Designing a nanobody against a PIN domain protein

A lone phenylalanine, set among leucines and flanked by acidic side chains, marks a mostly helical site on our target, a putative nucleic acid-binding protein with a PIN domain.

Target sequence: MRVLLDTNVVLDLLLDREPFSELAQAIFLTVESKQIQGFLCPTTLTTLYYLLSKHLNKKQCNQTMENLLALFEISTLTKSVLIDSVRSVGSDFEDSVIYTSAKHTKIDVIVTRDKTGFKNSAIKVMSPQDFLIFMDAN

Starting nanobody: QLQLVESGGGLVQAGGSMRLSCAASRNIRELTMGWHRQAPGKQRELVAKIFFIIANYADSVKGRFTISRDNTKNTVYLQMNSLKVEDTAVYYCAAYNVRRKIYYWGQGTQVTVSS

Predicted structure:
């Protein structure tokens, strides 16, 4: 199963954001154990680096990116993806890019705390908790 | 089933440094490892935790303490610098399995900071 995590799900773990950090840890374990094939959008990595730099030094930021790249595969981000993203912008361009990148990567599930950015998604969208319940049932 | 053994505690002067070690009996790669402490008459509190390479610290120790792990040795470390008298406590190594919601605890090691 091909699963994309949105930026905030990864941030919950990286910044220890309660009460969500344990859910994010559990999802990361499903990727580490290879129960799922985990994906991140390239824009997620650039946003993460920027936000982490407010809390971490350069060496720590670089090491965090290397660890994420070792654990996750990266969704497709091409000119074609960006063109489709601009044409389908709902409320947020970054969410449109993540969605369109996921679509071109044949993602089965997008995991996000805020489904409103993916409201008209052809791809299944789950909260972290709903995703973990789904994984336990299957 | 998971055993945790702390070492490195003892007496140190204020402003000094000390390094705690925690050896685990099994693989710790997927666990959240941490250090907690309990001062006399106080509740046990989190000092630092690490999941993969992501570390988090209590505000009272930020900039002074560093947690690290060596998964090849199944060992977690706490480097404590600029020690203060209020750092005096029993320090416990902890492992948390987020999937099972189970904590594993070491026996504790005494750290005493004298003025």
């Amino acid at each position: 199963m091909r699963v994309l995590l949105d930026t905030n799900v990864v941030l919950d773990l990286l910044l220890d954001r309660e009460p969500f950090s344990e859910l994010a840890q559990a999802i990361f374990l499903t990727v580490e154990s290879k129960q799922i094939q985990g994906f991140l959008c390239p824009t997620t990595l650039t946003t993460l680096y920027y936000l982490l730099s407010k809390h971490l030094n350069k060496k720590q930021c670089n090491q965090t990116m290397e660890n994420l790249l070792a654990l996750f595969e990266i969704s497709t981000l091409t000119k074609s993806v960006l063109i489709d993203s601009v044409r389908s912008v709902g409320s947020d361009f970054e969410d449109s890019v993540i969605y369109t990148s996921a679509k071109h990567t044949k993602i089965d599930v997008i995991v996000t705390r805020d489904k409103t950015g993916f409201k008209n998604s052809a791809i299944k969208v789950m909260s972290p908790q709903d995703f973990l319940i789904f994984m336990d049932a299957n | 089933q998971l055993q945790l053994v702390e070492s490195g505690g003892g007496l140190v002067q204020a402003g000094g440094s000390m390094r705690l070690s925690c050896a685990a009996s099994r693989n710790i790669r997927e666990l959240t490892m941490g250090w907690h402490r309990q001062a006399p008459g106080k509740q046990r509190e989190l000092v630092a935790k690490i999941f993969f390479i992501i570390a988090n610290y209590a505000d009272s120790v930020k900039g002074r303490f560093t947690i690290s792990r060596d998964n090849t040795k199944n060992t977690v470390y706490l480097q404590m610098n600029s020690l203060k008298v209020e750092d005096t406590a029993v320090y416990y190594c902890a492992a948390y399995n987020v999937r099972r919601k189970i904590y594993y605890w070491g026996q504790g090691t005494q750290v005493t900071v004298s003025s």

Numbering runs sequentially along each chain, with no antibody scheme. Every structure here, and every gain, loss or tie, is a computational estimate rather than a measurement. Each candidate makes replacements in the parent, the best binder so far.

Which should bind more strongly, I53D or the starting design?

Result: The candidate is predicted to, and becomes the parent. In CDR2, isoleucine rests against target N67, whereas aspartate only grazes it. The contacts do not explain the gain.

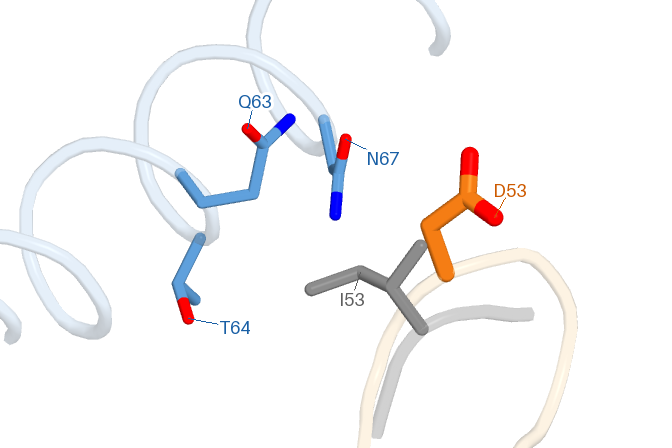
I53D near target Q63, T64 and N67, with the old side chain gray, the new one orange and target residues blue. Throughout, dashed lines are the polar contacts of just the one model drawn; the text follows the consensus of the predictions, so the two can differ.

Would F52I/R99Y strengthen the grip?

Result: No, the modelled grip is far weaker. In CDR2, isoleucine keeps target E32 but loses the ring's contacts with F28 and L29. In CDR3, tyrosine trades arginine's hydrogen bond to the target L29 backbone for contacts with L23, A26 and L132. Either replacement could be responsible.

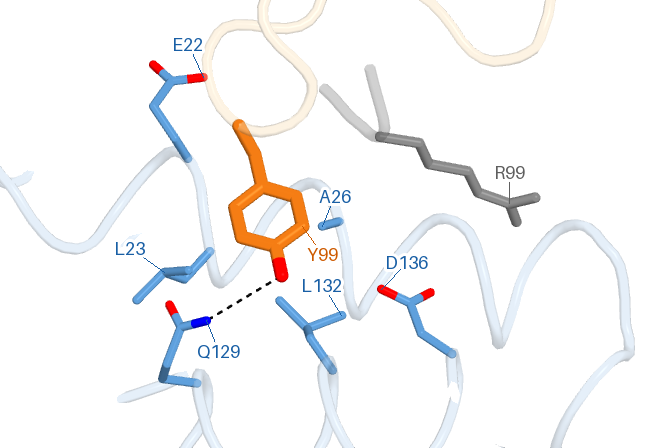
R99Y near target L23, A26 and L132, with the old binder laid onto the new pose.

Should F51I/A55P bind worse than the parent?

Result: Yes, it is predicted to. Binder F51 in CDR2 spans target L13, Q25, F28 and L29, while isoleucine reaches only L13 and Q25. Lost nonpolar contact is a plausible cause, although proline, with no steady target contact, might also alter the loop.

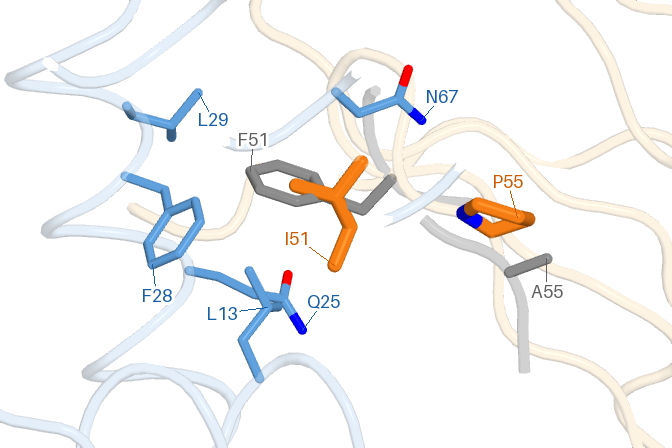
F51I/A55P with target L13, Q25, F28 and L29.

Does F51I/F52Y push affinity up or down?

Result: Far down, by prediction. Both CDR2 phenylalanines lie against target F28 and L29 in the parent. The candidate cannot be placed reliably, so its contacts are unknown.

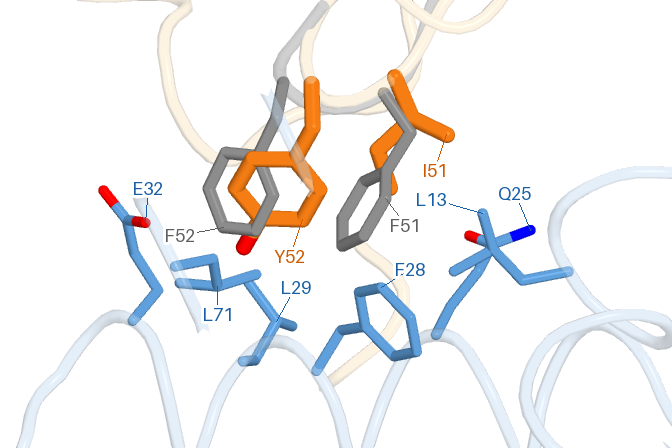
F51I/F52Y with target L13, F28, L29 and E32.

Is T32Q/N56H expected to enhance or reduce affinity?

Result: It is expected to enhance it, and both replacements carry forward. Glutamine in CDR1 preserves threonine's hydrogen bond to target Q25. Histidine in CDR2 stays against target D16 and adds hydrogen bonds to the backbone of L13 and L14. These may explain the gain, though neither replacement is tested alone.

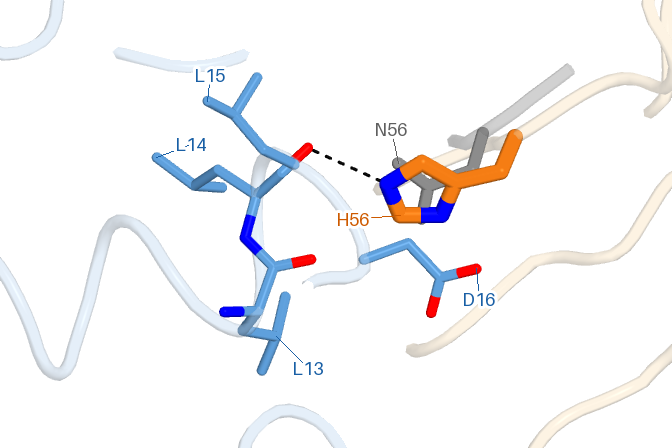
N56H beside target L13, L14, L15 and D16.

Rank F51L/R99K against the parent: which binds more strongly?

Result: The parent, by a wide computed margin. Lysine keeps arginine's contact with target L29, but leucine retains only target Q25, losing L13, F28 and L29. This suggests that being hydrophobic is not enough at binder position 51, where a broad, flat ring may fit better.

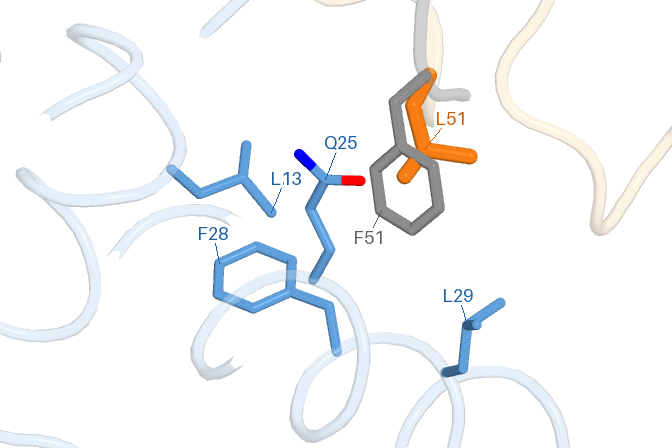
F51L with target L13, Q25, F28 and L29.

Would E30H/A55P tighten the binder's hold?

Result: No, predicted binding stays roughly where it was, and the parent is kept. Histidine in CDR1 removes a negative charge near target E32 but loosens contact with L29. Proline again makes no steady contact, and binder F51 loses target F28. Gains and losses may cancel.

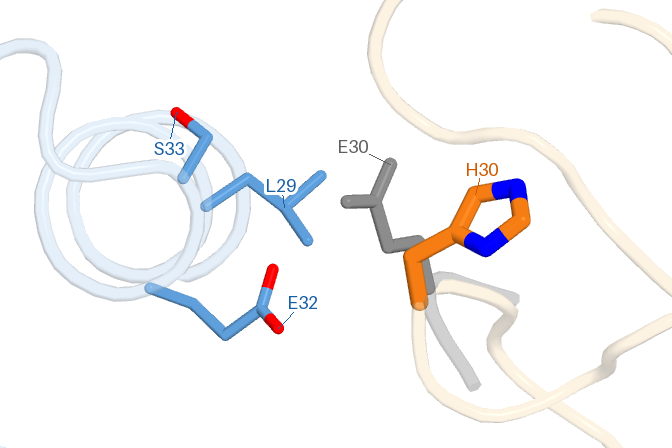
E30H near target L29, E32 and S33.

In deciding what to keep, should we expect H56Y to bind worse than the parent?

Result: Yes, its predicted binding is weaker. Tyrosine lies against target L15 and D16 but lacks histidine's hydrogen bonds to the L13 and L14 backbone. Its longer side chain probably puts the polar group in an unsuitable place.

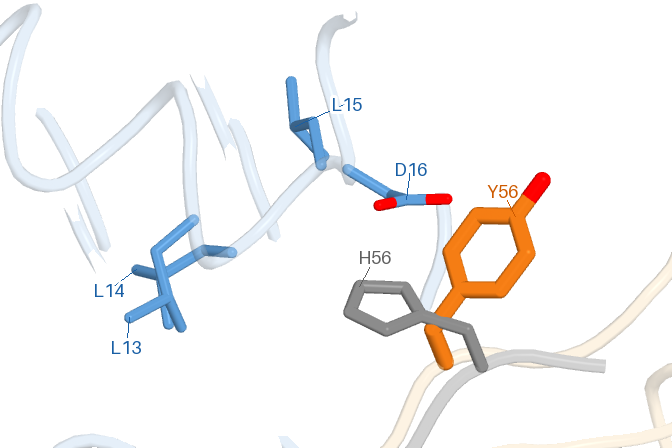
H56Y beside target L13, L14, L15 and D16.

Which way does F51Q/D53S move affinity?

Result: Down, in the model. Binder residue 53 gains a backbone hydrogen bond with target N67, and binder F52 picks up target L13. Glutamine, however, only brushes target Q25 and L29, and probably cannot stand in for a ring on this nonpolar patch.

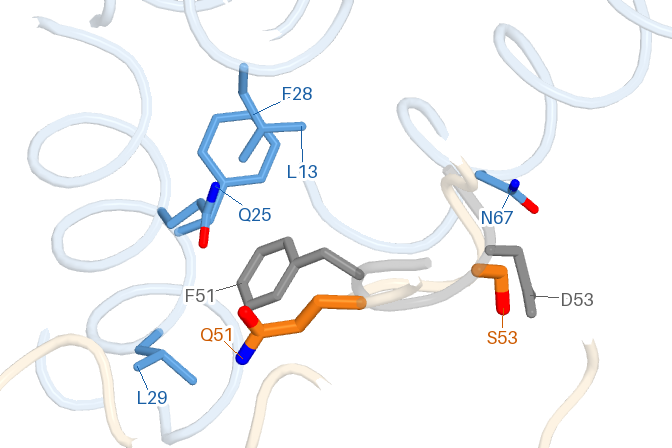
F51Q/D53S with target L13, Q25, F28, L29 and N67.

Is R99M likely to enhance or reduce affinity?

Result: Neither is expected, so the parent stays. Methionine keeps arginine's contact with target L29 and adds A26. In this parent, a long side chain seems to serve with or without a charge.

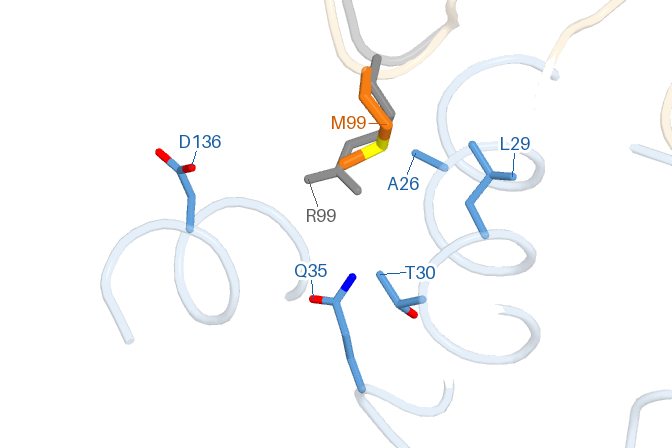
R99M near target A26, L29 and D136.

Which holds the target more strongly, F52K or the parent?

Result: The parent is predicted to. Lysine forms a salt bridge with target E32 but gives up F28 and L29, while binder R29 loses its own bridge to that glutamate. The candidate apparently swaps one charge pair for another at the cost of nonpolar contact.

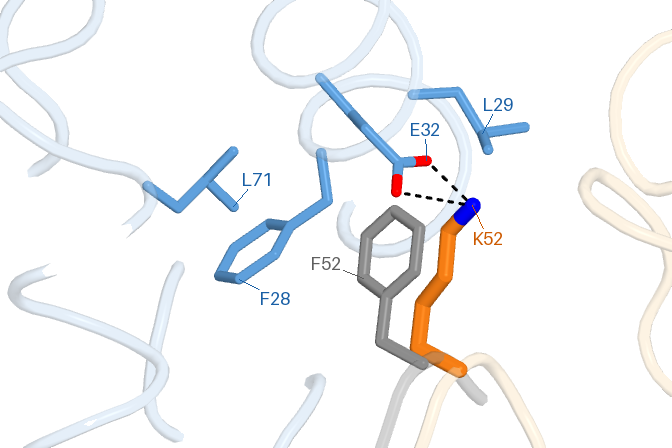
F52K with target F28, L29, E32 and L71.

Would R29H/Q32L strengthen binding?

Result: No, computed binding is much weaker. Histidine turns arginine's salt bridge with target E32 into a hydrogen bond, and leucine cannot supply glutamine's hydrogen bond to target Q25. Binder F51 also loses target F28. Any of these losses may contribute.

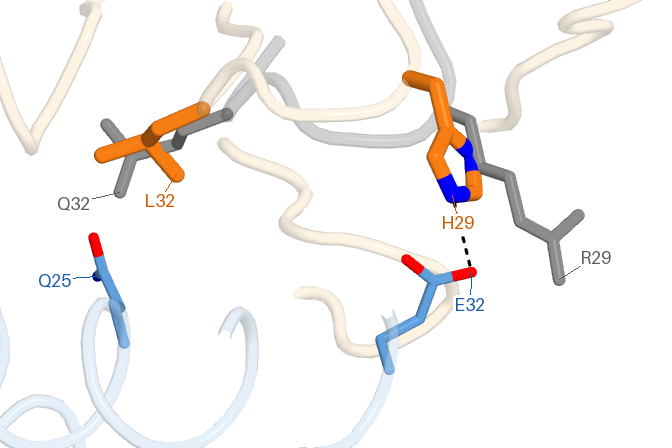
R29H/Q32L with target Q25 and E32.

Should E30R/Y96R bind worse than the parent?

Result: No, it is predicted to bind better, and becomes the parent. Binder position 30 keeps its contact with target L29, and its likely repulsion from target E32 becomes a salt bridge. In CDR3, arginine replaces tyrosine's hydrogen bond and packing at target E22 with another salt bridge. Both plausibly suit the acidic rim, but their shares cannot be separated.

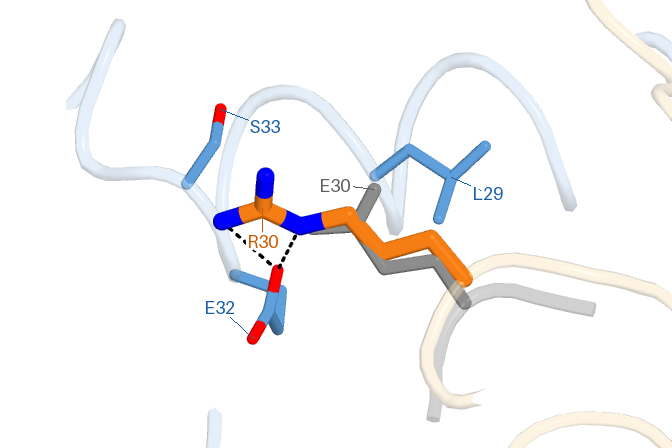
E30R near target L29, E32 and S33.

Would you say H56Y/R99H raises or lowers affinity?

Result: It lowers predicted affinity sharply. Tyrosine loses the hydrogen bond to the target L14 backbone. Binder R99 forms a salt bridge with target D136 in this parent, and histidine forfeits it, lying against A26 and L29. Binder F51 also slips from target F28. These added losses may explain a steeper fall than with H56Y alone.

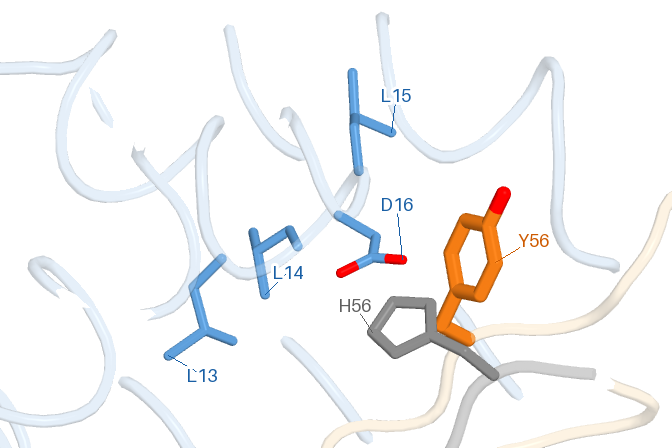
H56Y beside target L13, L14, L15 and D16.

Do we expect Q32D/D53Q to enhance or reduce affinity?

Result: A reduction is expected. Both binder positions make only light contact in the parent. Aspartate gains a hydrogen bond to target Q25, and glutamine a backbone hydrogen bond with target N67, so these contacts do not explain the loss. Placing an acid near target E22 is one possible cost.

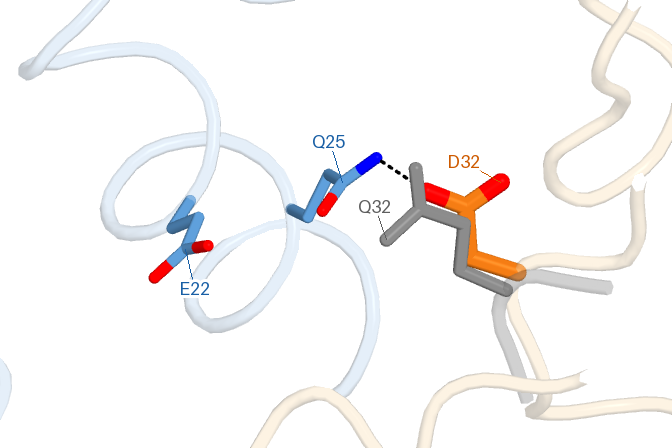
Q32D near target E22 and Q25.

How does F51T/F52Y rank against the parent?

Result: The parent is predicted to bind far more strongly. Its paired rings cover target L13, Q25, F28, L29, E32 and L71. Threonine is much smaller and tyrosine adds a hydroxyl, which may spoil that fit, but no dependable bound arrangement emerges to show how.

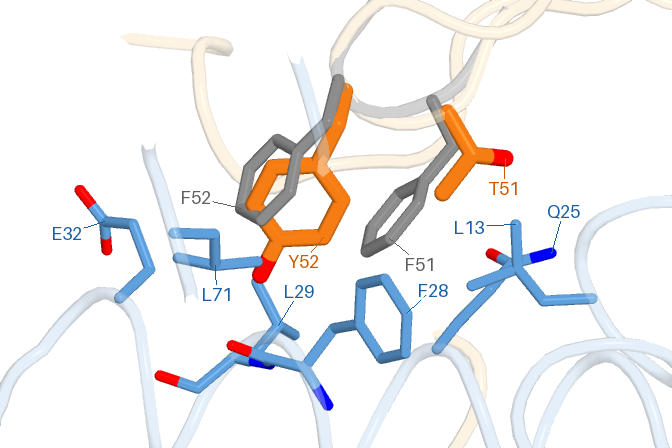
F51T/F52Y near target F28, L29, E32 and L71, with the candidate laid onto the parent's pose.

Would R30Y/H56Y improve the grip?

Result: No, the predicted grip weakens greatly. The replacements remove the arginine paired with target E32 and the histidine bonded to the target L14 backbone. The candidate's placement is too uncertain to say what the tyrosines touch.

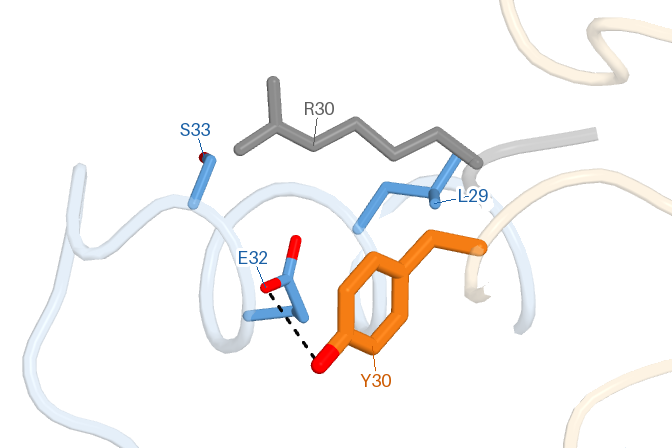
R30Y near target L29, E32 and S33.

The best design overall carries E30R/T32Q/I53D/N56H/Y96R. It is predicted to bind far better than the start, with a confidently modelled interface.

Final sequence: QLQLVESGGGLVQAGGSMRLSCAASRNIRRLQMGWHRQAPGKQRELVAKIFFDIAHYADSVKGRFTISRDNTKNTVYLQMNSLKVEDTAVYYCAARNVRRKIYYWGQGTQVTVSS

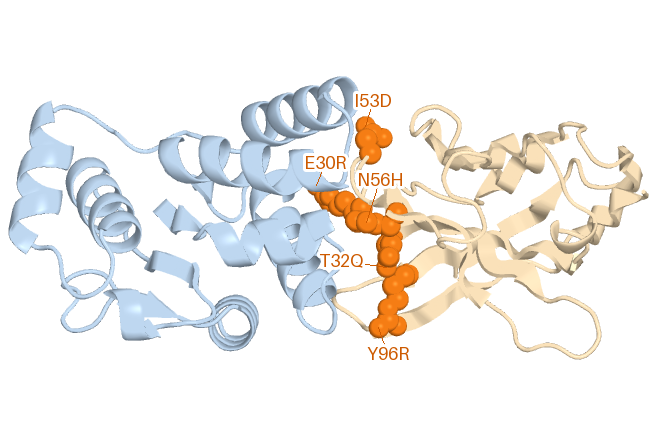
The final complex, with the target pale blue, the binder pale orange and side chains that differ from the start as orange spheres.

What, then, does this target want? The predictions favor phenylalanines at binder positions 51 and 52, covering the nonpolar patch around target F28 and L29. Around them, they favor positive charge facing the acidic rim: binder R29 and R30 at target E32, and binder R96 at target E22. Binder R99 reaches target D136 in the final design, though methionine does as well in an earlier parent.

They also favor histidine at binder position 56, bonded to the target backbone. Glutamine at 32 and aspartate at 53 belong to the best binder, for less clear reasons. Binder K49, I54 and V98 contact the target too, but are never varied.

The predictions argue against replacing either phenylalanine, since every candidate that does so fares worse, and against tyrosine at binder position 56. More tentatively, because the evidence comes from paired replacements, they argue against giving up salt bridges or putting acids beside target E22 and E32.